Researcher: The target is a DUF3858 domain-containing protein: MSFQAEDNADFRVAGGMAVPDPPGGESVRGLYATASAPANETPFYCNASLREETYRLQFPANAPIIAIPASQRFSNAAGEYRVDWSREGQDVVVRHRLQQNAVRGPEALCQPQDYTAFRALYREVRRGFRGQVLYGKLPGAGG

The starting nanobody, numbered sequentially along its chain, is: EVQLVESGGGLVQAGGSLRLSCVASGIDDDLDYMAWYRQPPGNERDWVATILDDDTYYADSVKGRFTVSRDNAKNTLYLQMNSLEPEDTATYYCWDWDFRIWGQGTLVTVSS

Here is the predicted structure of the unmutated complex.
């Protein structure tokens, strides 16, 4: 799955640009909610899955790109998460890959003690989506 | 509810130091993506420093003098300001990218 974002912000001041809010698809929105919850006291379904998403952040032709987030990888019992940041001219491309493991096999019914690993995995997903590209003031914007 | 509260501003002589704090409340311990901005009297808000996870970035005008850091156990972002100059006079604001909120600001005045 791939998405395109464009920042309409005033480039008269240096700032940061992140991917837009995760798309309305249940998979990403649901993972965000899990990352925010401090605990889960009931059994929950934990199906194995693989999700991949690509975002393209477009910057004006002469806007300075000061920094992009470092690519990261995370792995634990619940799965693996990877975010790759790259620059293609005046575009910054962000690729996310999230693999959830079959922690409890085909019945996929996790217990409350399994939650900690899933929360840790999903917090890394949230961190990956919250990365921001730092950009500078457009040349001549002060003129 | 999520709130940011800046403190630590005040009057200081040129060459002096101040440490600003931004205490976050109503959130978990994720203070990984935050920034400091400042607004000089009668001027536009200007970028000062950004923390992205473990990486830090600074405006050219403050490099080597200012250091941004955080203490996640206290939900607090810091700005250590050394070798202050009159041009650093401004109201300083912290900004949280995740919640897209500003604090109320803390005034720093640097006298010659």
């Amino acid at each position: 799955m791939s998405f395109q974002a464009e920042d309409n912000a005033d480039f008269r001041v240096a700032g940061g640009m992140a991917v837009p809010d995760p798309p309305g698809g249940e998979s990403v929105r649901g993972l965000y909610a899990t990352a925010s919850a401090p605990a889960n006291e009931t059994p929950f379904y934990c199906n194995a899955s693989l999700r991949e998403e690509t975002y393209r952040l477009q910057f004006p032709a002469n806007a300075p790109i000061i920094a992009i987030p470092a690519s990261q990888r995370f792995s634990n019992a619940a799965g693996e998460y990877r975010v790759d940041w790259s620059r293609e001219g005046q575009d910054v491309v962000v690729r996310h890959r999230l693999q959830q493991n079959a922690v409890r096999g085909p019945e996929a019914l996790c217990q409350p003690q399994d939650y900690t690993a899933f929360r840790a995995l999903y917090r890394e997903v949230r961190r990956g989506f919250r990365g921001q590209v730092l950009y500078g003031k457009l040349p001549g914007a002060g003129g | 509810e999520v709130q940011l509260v800046e403190s630590g501003g005040g009057l200081v002589q040129a060459g002096g130091s101040l440490r600003l704090s931004c205490v976050a409340s109503g959130i978990d311990d994720d203070l990984d993506y935050m920034a400091w901005y400042r607004q000089p009297p009668g001027n536009e808000r200007d970028w000062v420093a950004t923390i992205l996870d473990d990486d830090t970035y600074y405006a050219d005008s403050v490099k080597g003098r200012f250091t941004v850091s955080r203490d996640n156990a206290k939900n607090t972002l810091y700005l250590q300001m050394n070798s202050l100059e009159p041009e650093d006079t401004a109201t300083y604001y912290c900004w949280d990218w995740d919640f897209r909120i500003w604090g109320q600001g803390t005034l720093v005045t640097v006298s010659s």

Modeller: All structures and binding effects here come from computation, not measurement.

Researcher: Can the D28N/D98Y design out-bind the starting nanobody, our template?

Modeller: No, it is predicted to tie, so the template stays. In CDR3, Y98 gives up the salt bridge to target R130 but still rests against it, and hydrogen-bonds to target Y32. In CDR1, residue 28 only grazes target R123 either way. Elsewhere, binder Y37 and W97 gain hydrogen bonds while Y33 loses its hold on target R127, so gains and losses may cancel.

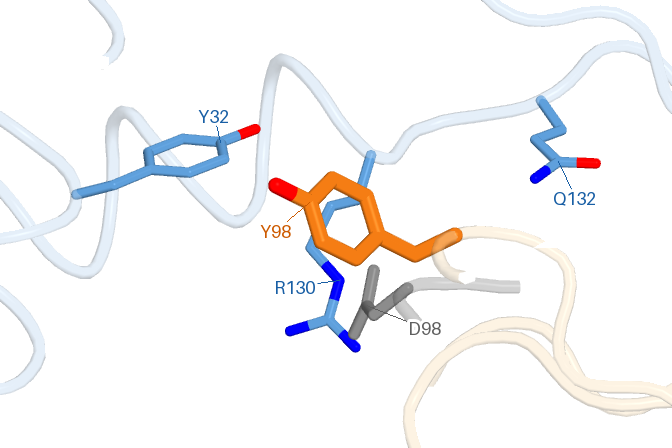
D98Y is shown near target Y32, R130 and Q132, with the old side chain gray, the new one orange and target residues blue. Only one of the repeated predictions is pictured each time, with dashes for its possible hydrogen bonds; some don't hold up in repeat predictions, and the text doesn't count them.

Researcher: Should I expect D28T/Y33N to boost binding?

Modeller: No, expect a steep decline. The template's Y33, in CDR1, lies against target R127, R130 and G131 and hydrogen-bonds to the R127 backbone. Losing that ring may matter here, but the design cannot be placed reliably on the target, and D28T may share the blame.

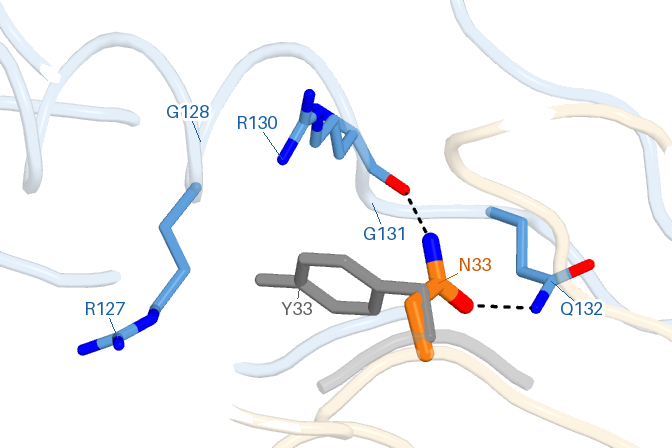
Y33N is shown with target R127, R130 and G131.

Researcher: Is T50E/L52I/R100Y favourable for binding?

Modeller: No, it is predicted to be strongly unfavourable. In the template's CDR2, T50 touches target L134 and L52 touches Q132 and L134, while R100 in CDR3 has no steady partner. A charge beside that leucine could be costly, though no dependable complex emerges to confirm it.

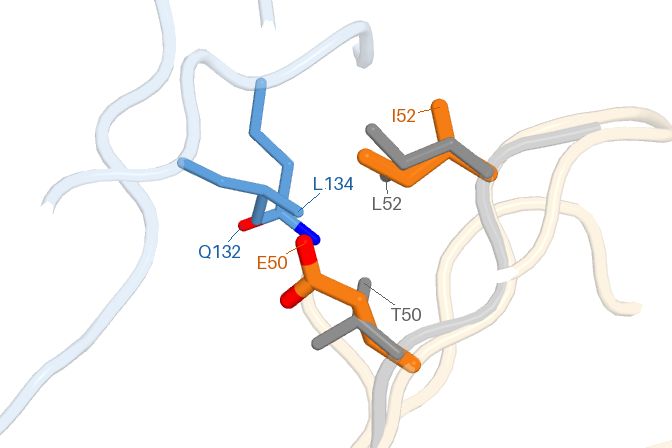
T50E and L52I are overlaid on the template's pose beside target Q132 and L134.

Researcher: What is the net effect of D32Q/Y57T?

Modeller: A large net loss in predicted binding. Binder D32, in CDR1, forms a salt bridge with target R127, and Y57, in CDR2, covers target A67 and L134. The new contacts are uncertain, but glutamine lacks the charge and threonine the reach, so either could hurt.

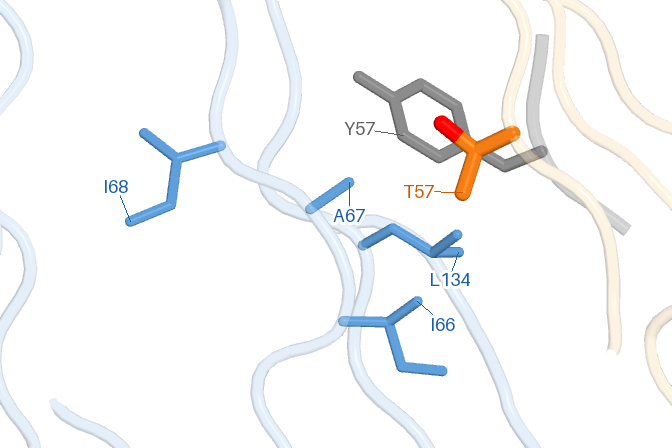
Y57T is shown with target I66, A67 and L134.

Researcher: Can Y57F/W97N out-bind the template?

Modeller: No, it is predicted to fall short, with no clear binding arrangement. The template's W97, in CDR3, spreads over target G16, M17, A18 and Q132. Binder F57 keeps a ring while N97 is small and polar, so I suspect W97N, although the changes are not separated.

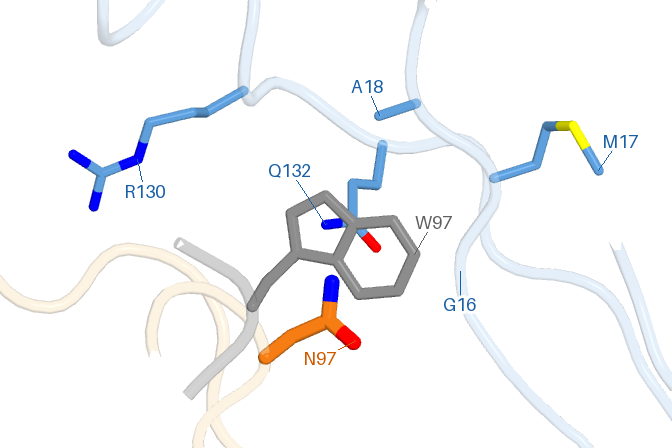
W97N is shown with target G16, M17, A18 and Q132.

Researcher: Should I expect a boost from D32E/D98G?

Modeller: Yes, a boost is predicted, and this design becomes the template. The longer E32 keeps the salt bridge to target R127 and also lies along its side chain. G98 surrenders the bridge to target R130 and hardly reaches it. Binder Y33 lets go of R127, but D28 and framework Y37 gain hydrogen bonds to target R123 and A14, and W97 reaches target G15. The interface may settle better overall, through either change or both.

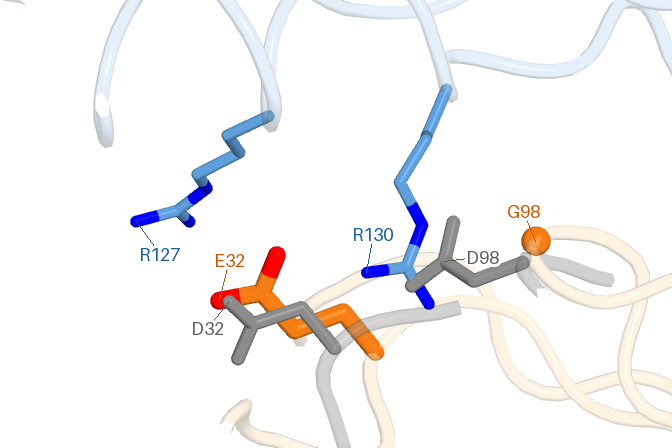
D32E and D98G are shown with target R127 and R130.

Researcher: Would D28F/G98D be favourable?

Modeller: No, the prediction is strongly unfavourable. The template's D28 now hydrogen-bonds to target S36 and pairs with R126, which a phenylalanine side chain cannot do. Restoring aspartate at binder position 98 may also cost something, but the design's placement is too uncertain to tell.

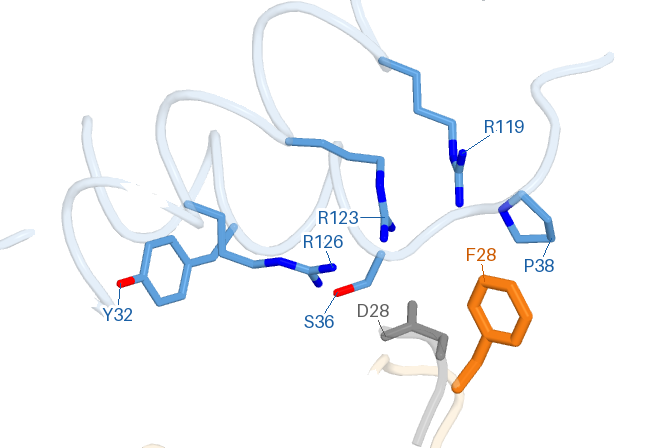
D28F is shown with target S36, R123 and R126.

Researcher: What does D29I/Y33N/D53P do to binding overall?

Modeller: It gives a large computed loss and no trustworthy complex. In the template, CDR1's D29 pairs with target R123, R126 and R130, CDR2's D53 pairs with R127, and Y33 rests on target R130, G131 and Q132. Removing acids that face so many arginines plausibly hurts, and proline may also distort CDR2.

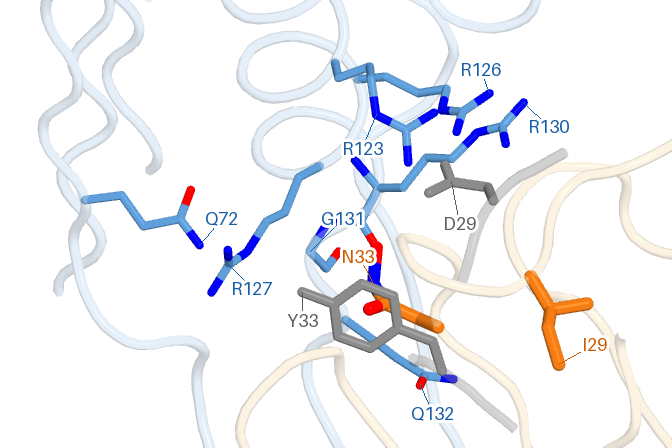
D29I and Y33N are shown with target R123, R126, R130 and Q132.

Researcher: Can D29T/D30A bind better than the template?

Modeller: No, it falls short in the prediction, and its contacts are unresolved. In the template, D30 only brushes target R130, so the loss of binder D29's salt bridges is the likelier cause.

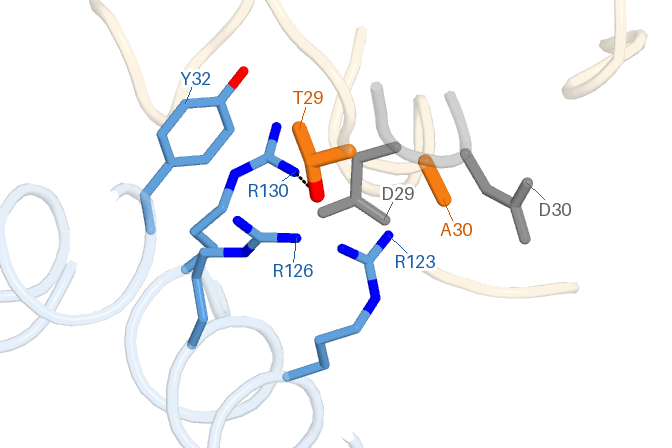
D29T and D30A are shown with target R123, R126 and R130.

Researcher: Should I expect Y33E/T50A to strengthen binding?

Modeller: No, expect a decline. Glutamate replaces the ring lying over target R130 to Q132, and alanine offers target L134 less surface than threonine. No reliable structure shows which matters, but adding an acid near the arginines is apparently not enough.

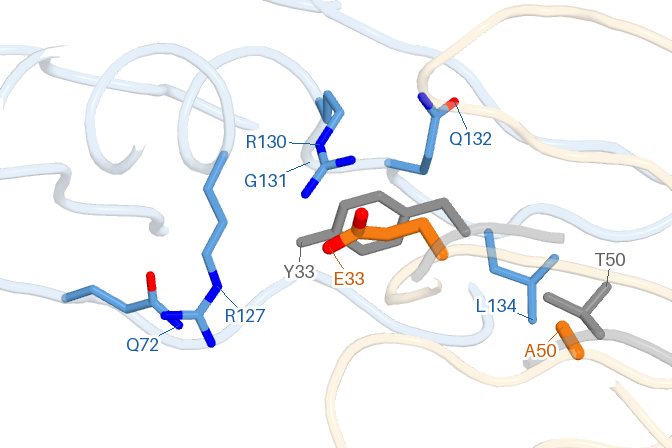
Y33E and T50A are shown with target R130, Q132 and L134.

Researcher: Is Y33P/F99L a favourable pair of changes?

Modeller: No, it is modelled as unfavourable. P33 keeps only a glancing contact with target R130, and binder E32 and W47 lose their packing against target R127 and I66. In CDR3, L99 sits more closely against R130 than F99 does, and binder D28 and Y57 gain contacts, but these seem not to compensate.

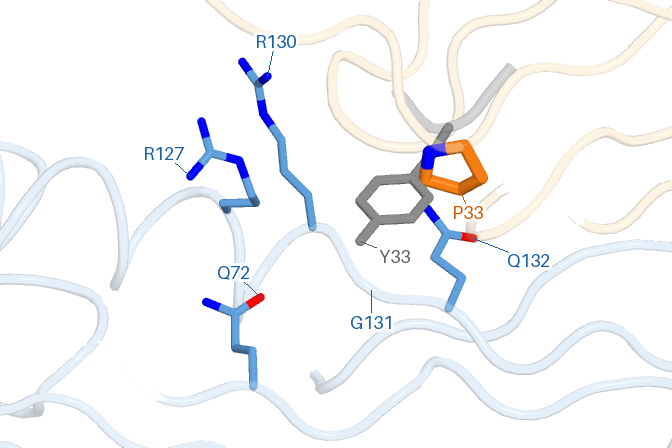
Y33P is shown with target R130, G131 and Q132.

Researcher: What is the net effect of Y33F/G98D?

Modeller: A net loss in predicted binding. F33 touches target R127, R130 and G131 but no longer Q132, and D98 regains its salt bridge to R130. Meanwhile, binder D28 loses its backbone hydrogen bond to target R123, and E32 its packing against R127. An added salt bridge need not pay when neighbouring contacts give way.

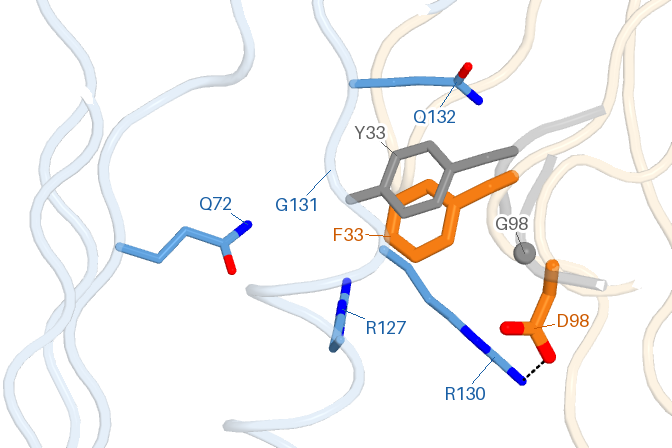
Y33F and G98D are shown with target R127, R130 and G131.

Researcher: Can Y33S/Y57L out-bind the template?

Modeller: No, it is predicted to fall far short. The binder loses the ring over target R130 to Q132 and the ring over A67 and L134. Smaller side chains may leave both patches poorly covered, though where this design sits is unclear.

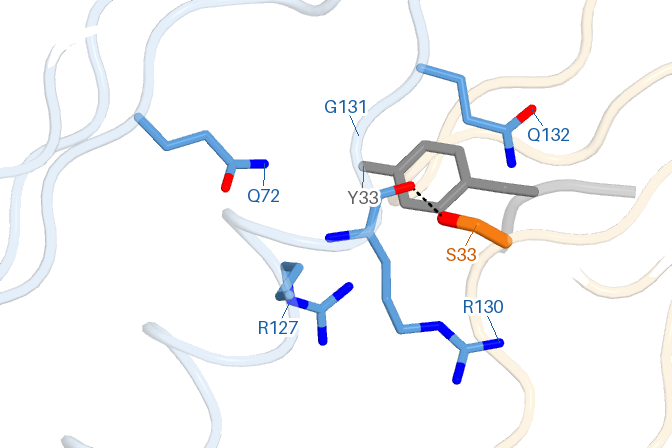
Y33S is shown with target R130, G131 and Q132.

Researcher: Should I expect Y33G/Y57Q to improve binding?

Modeller: No, expect a sharp drop, again without a settled complex. Glycine leaves no side chain to meet target R130 to Q132, and polar glutamine probably suits the nonpolar A67 and L134 less well than tyrosine does.

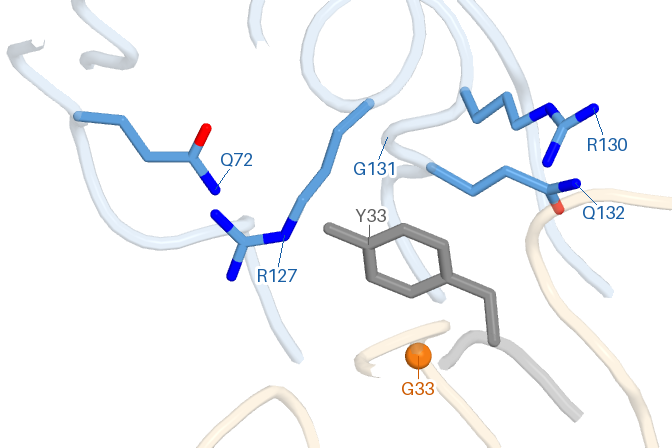
Y33G is shown with target R130, G131 and Q132.

Researcher: Is Y33I/F99Y/R100K favourable?

Modeller: No, it is computed to be very unfavourable. The template's F99 only skims target Y32 and R130, and its R100 skims A18. Y33I alters the most substantial contact and is the natural suspect, but there is no dependable structure to check against.

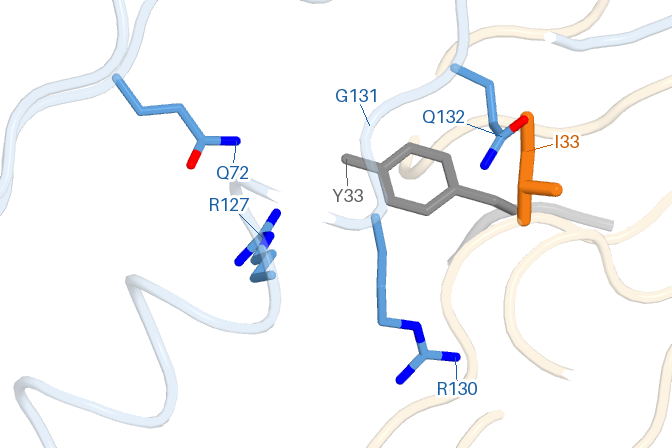
Y33I is overlaid on the template's pose beside target R130, G131 and Q132.

Researcher: What is the net effect of altering the template with D29E/W97Y?

Modeller: A large net gain in predicted binding, making this the new template. E29 keeps the salt bridges to target R126 and R130 but drops R123. Y97 covers target G15, G16 and Q132 as tryptophan does, and binder Y57 gains contact with target I66. Glycines leave the backbone open to a flat ring, but these similar contacts do not explain the size of the gain.

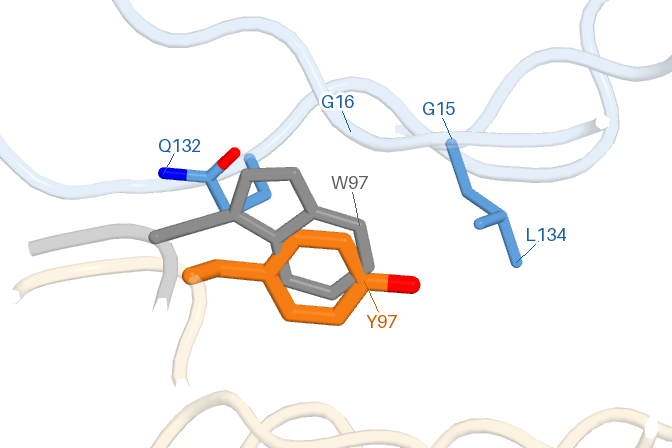
W97Y is shown with target G15, G16 and Q132.

Researcher: Can E29D/Y97F out-bind that template?

Modeller: No, it is expected to fall short. D29 recovers the bridge to target R123, and F97 meets the same residues as Y97. Binder F99 gains contact with target R130, while W47 loses target I66. The longer acid, the tyrosine hydroxyl or both may matter, but the contacts do not settle it.

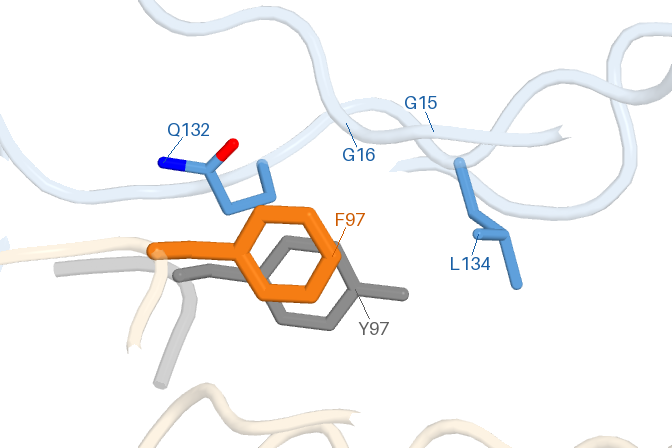
Y97F is shown with target G15, G16 and Q132.

Researcher: Should I expect Y33N/D53Q/G98N to boost binding?

Modeller: Yes, a boost is predicted, and these changes are kept. N33 covers less than the ring, but hydrogen-bonds to the backbone of target R130 and still touches Q132. Q53 trades the salt bridge with target R127 for packing against it and a hydrogen bond to Q72, while N98 rests against R130. These amide contacts may outweigh the loss of binder D28's bond to target R123 and Y57's contact with I66. Y33N also appears in designs that fare far worse, so its value probably depends on the accompanying changes.

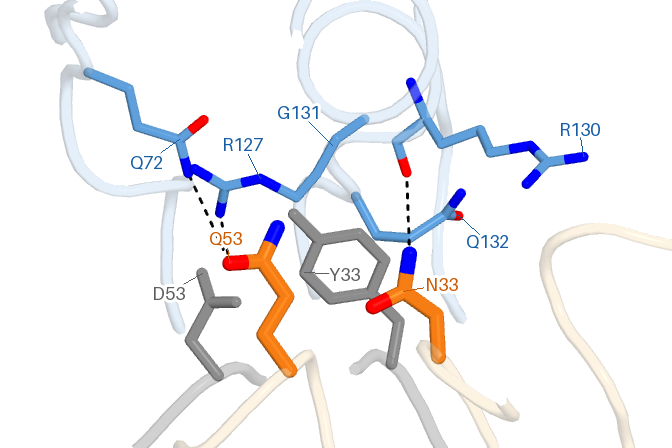
Y33N and D53Q are shown with target Q72, R127, R130 and Q132.

Researcher: Which design is best overall?

Modeller: The one carrying D29E/D32E/Y33N/D53Q/W97Y/D98N, which has a confidently modelled interface and is predicted to bind far better than the start: EVQLVESGGGLVQAGGSLRLSCVASGIDEDLENMAWYRQPPGNERDWVATILQDDTYYADSVKGRFTVSRDNAKNTLYLQMNSLEPEDTATYYCWDYNFRIWGQGTLVTVSS

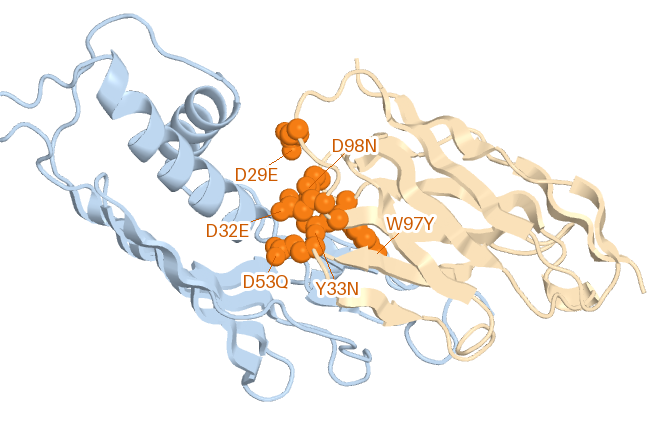
The final complex is shown with the target pale blue, the binder pale orange and side chains that differ from the start as orange spheres.

Researcher: What does this target want from a binder?

Modeller: The predictions favour an acid at binder position 29, glutamate in the best design, facing target R126 and R130. Nearby, they favour a set of neutral amides: N33 at the backbone of target R130, Q53 at target Q72 and R127, and N98 against R130.

They also favour aromatic rings on the less charged surface, with binder Y97 over target G16 and Q132, and Y57 over A67 and L134. Framework Y37 and W47 meet target V13, A14 and I66, while binder T50 and L52 contact target L134 and Q132.

Designs are predicted to fare worse when they remove the acid at 29, drop the ring at 57 or 97, replace T50, or return aspartate to 98. At 33, asparagine is the only replacement for tyrosine that appears in an improved design. Every change comes with others, so these preferences describe combinations more securely than single residues.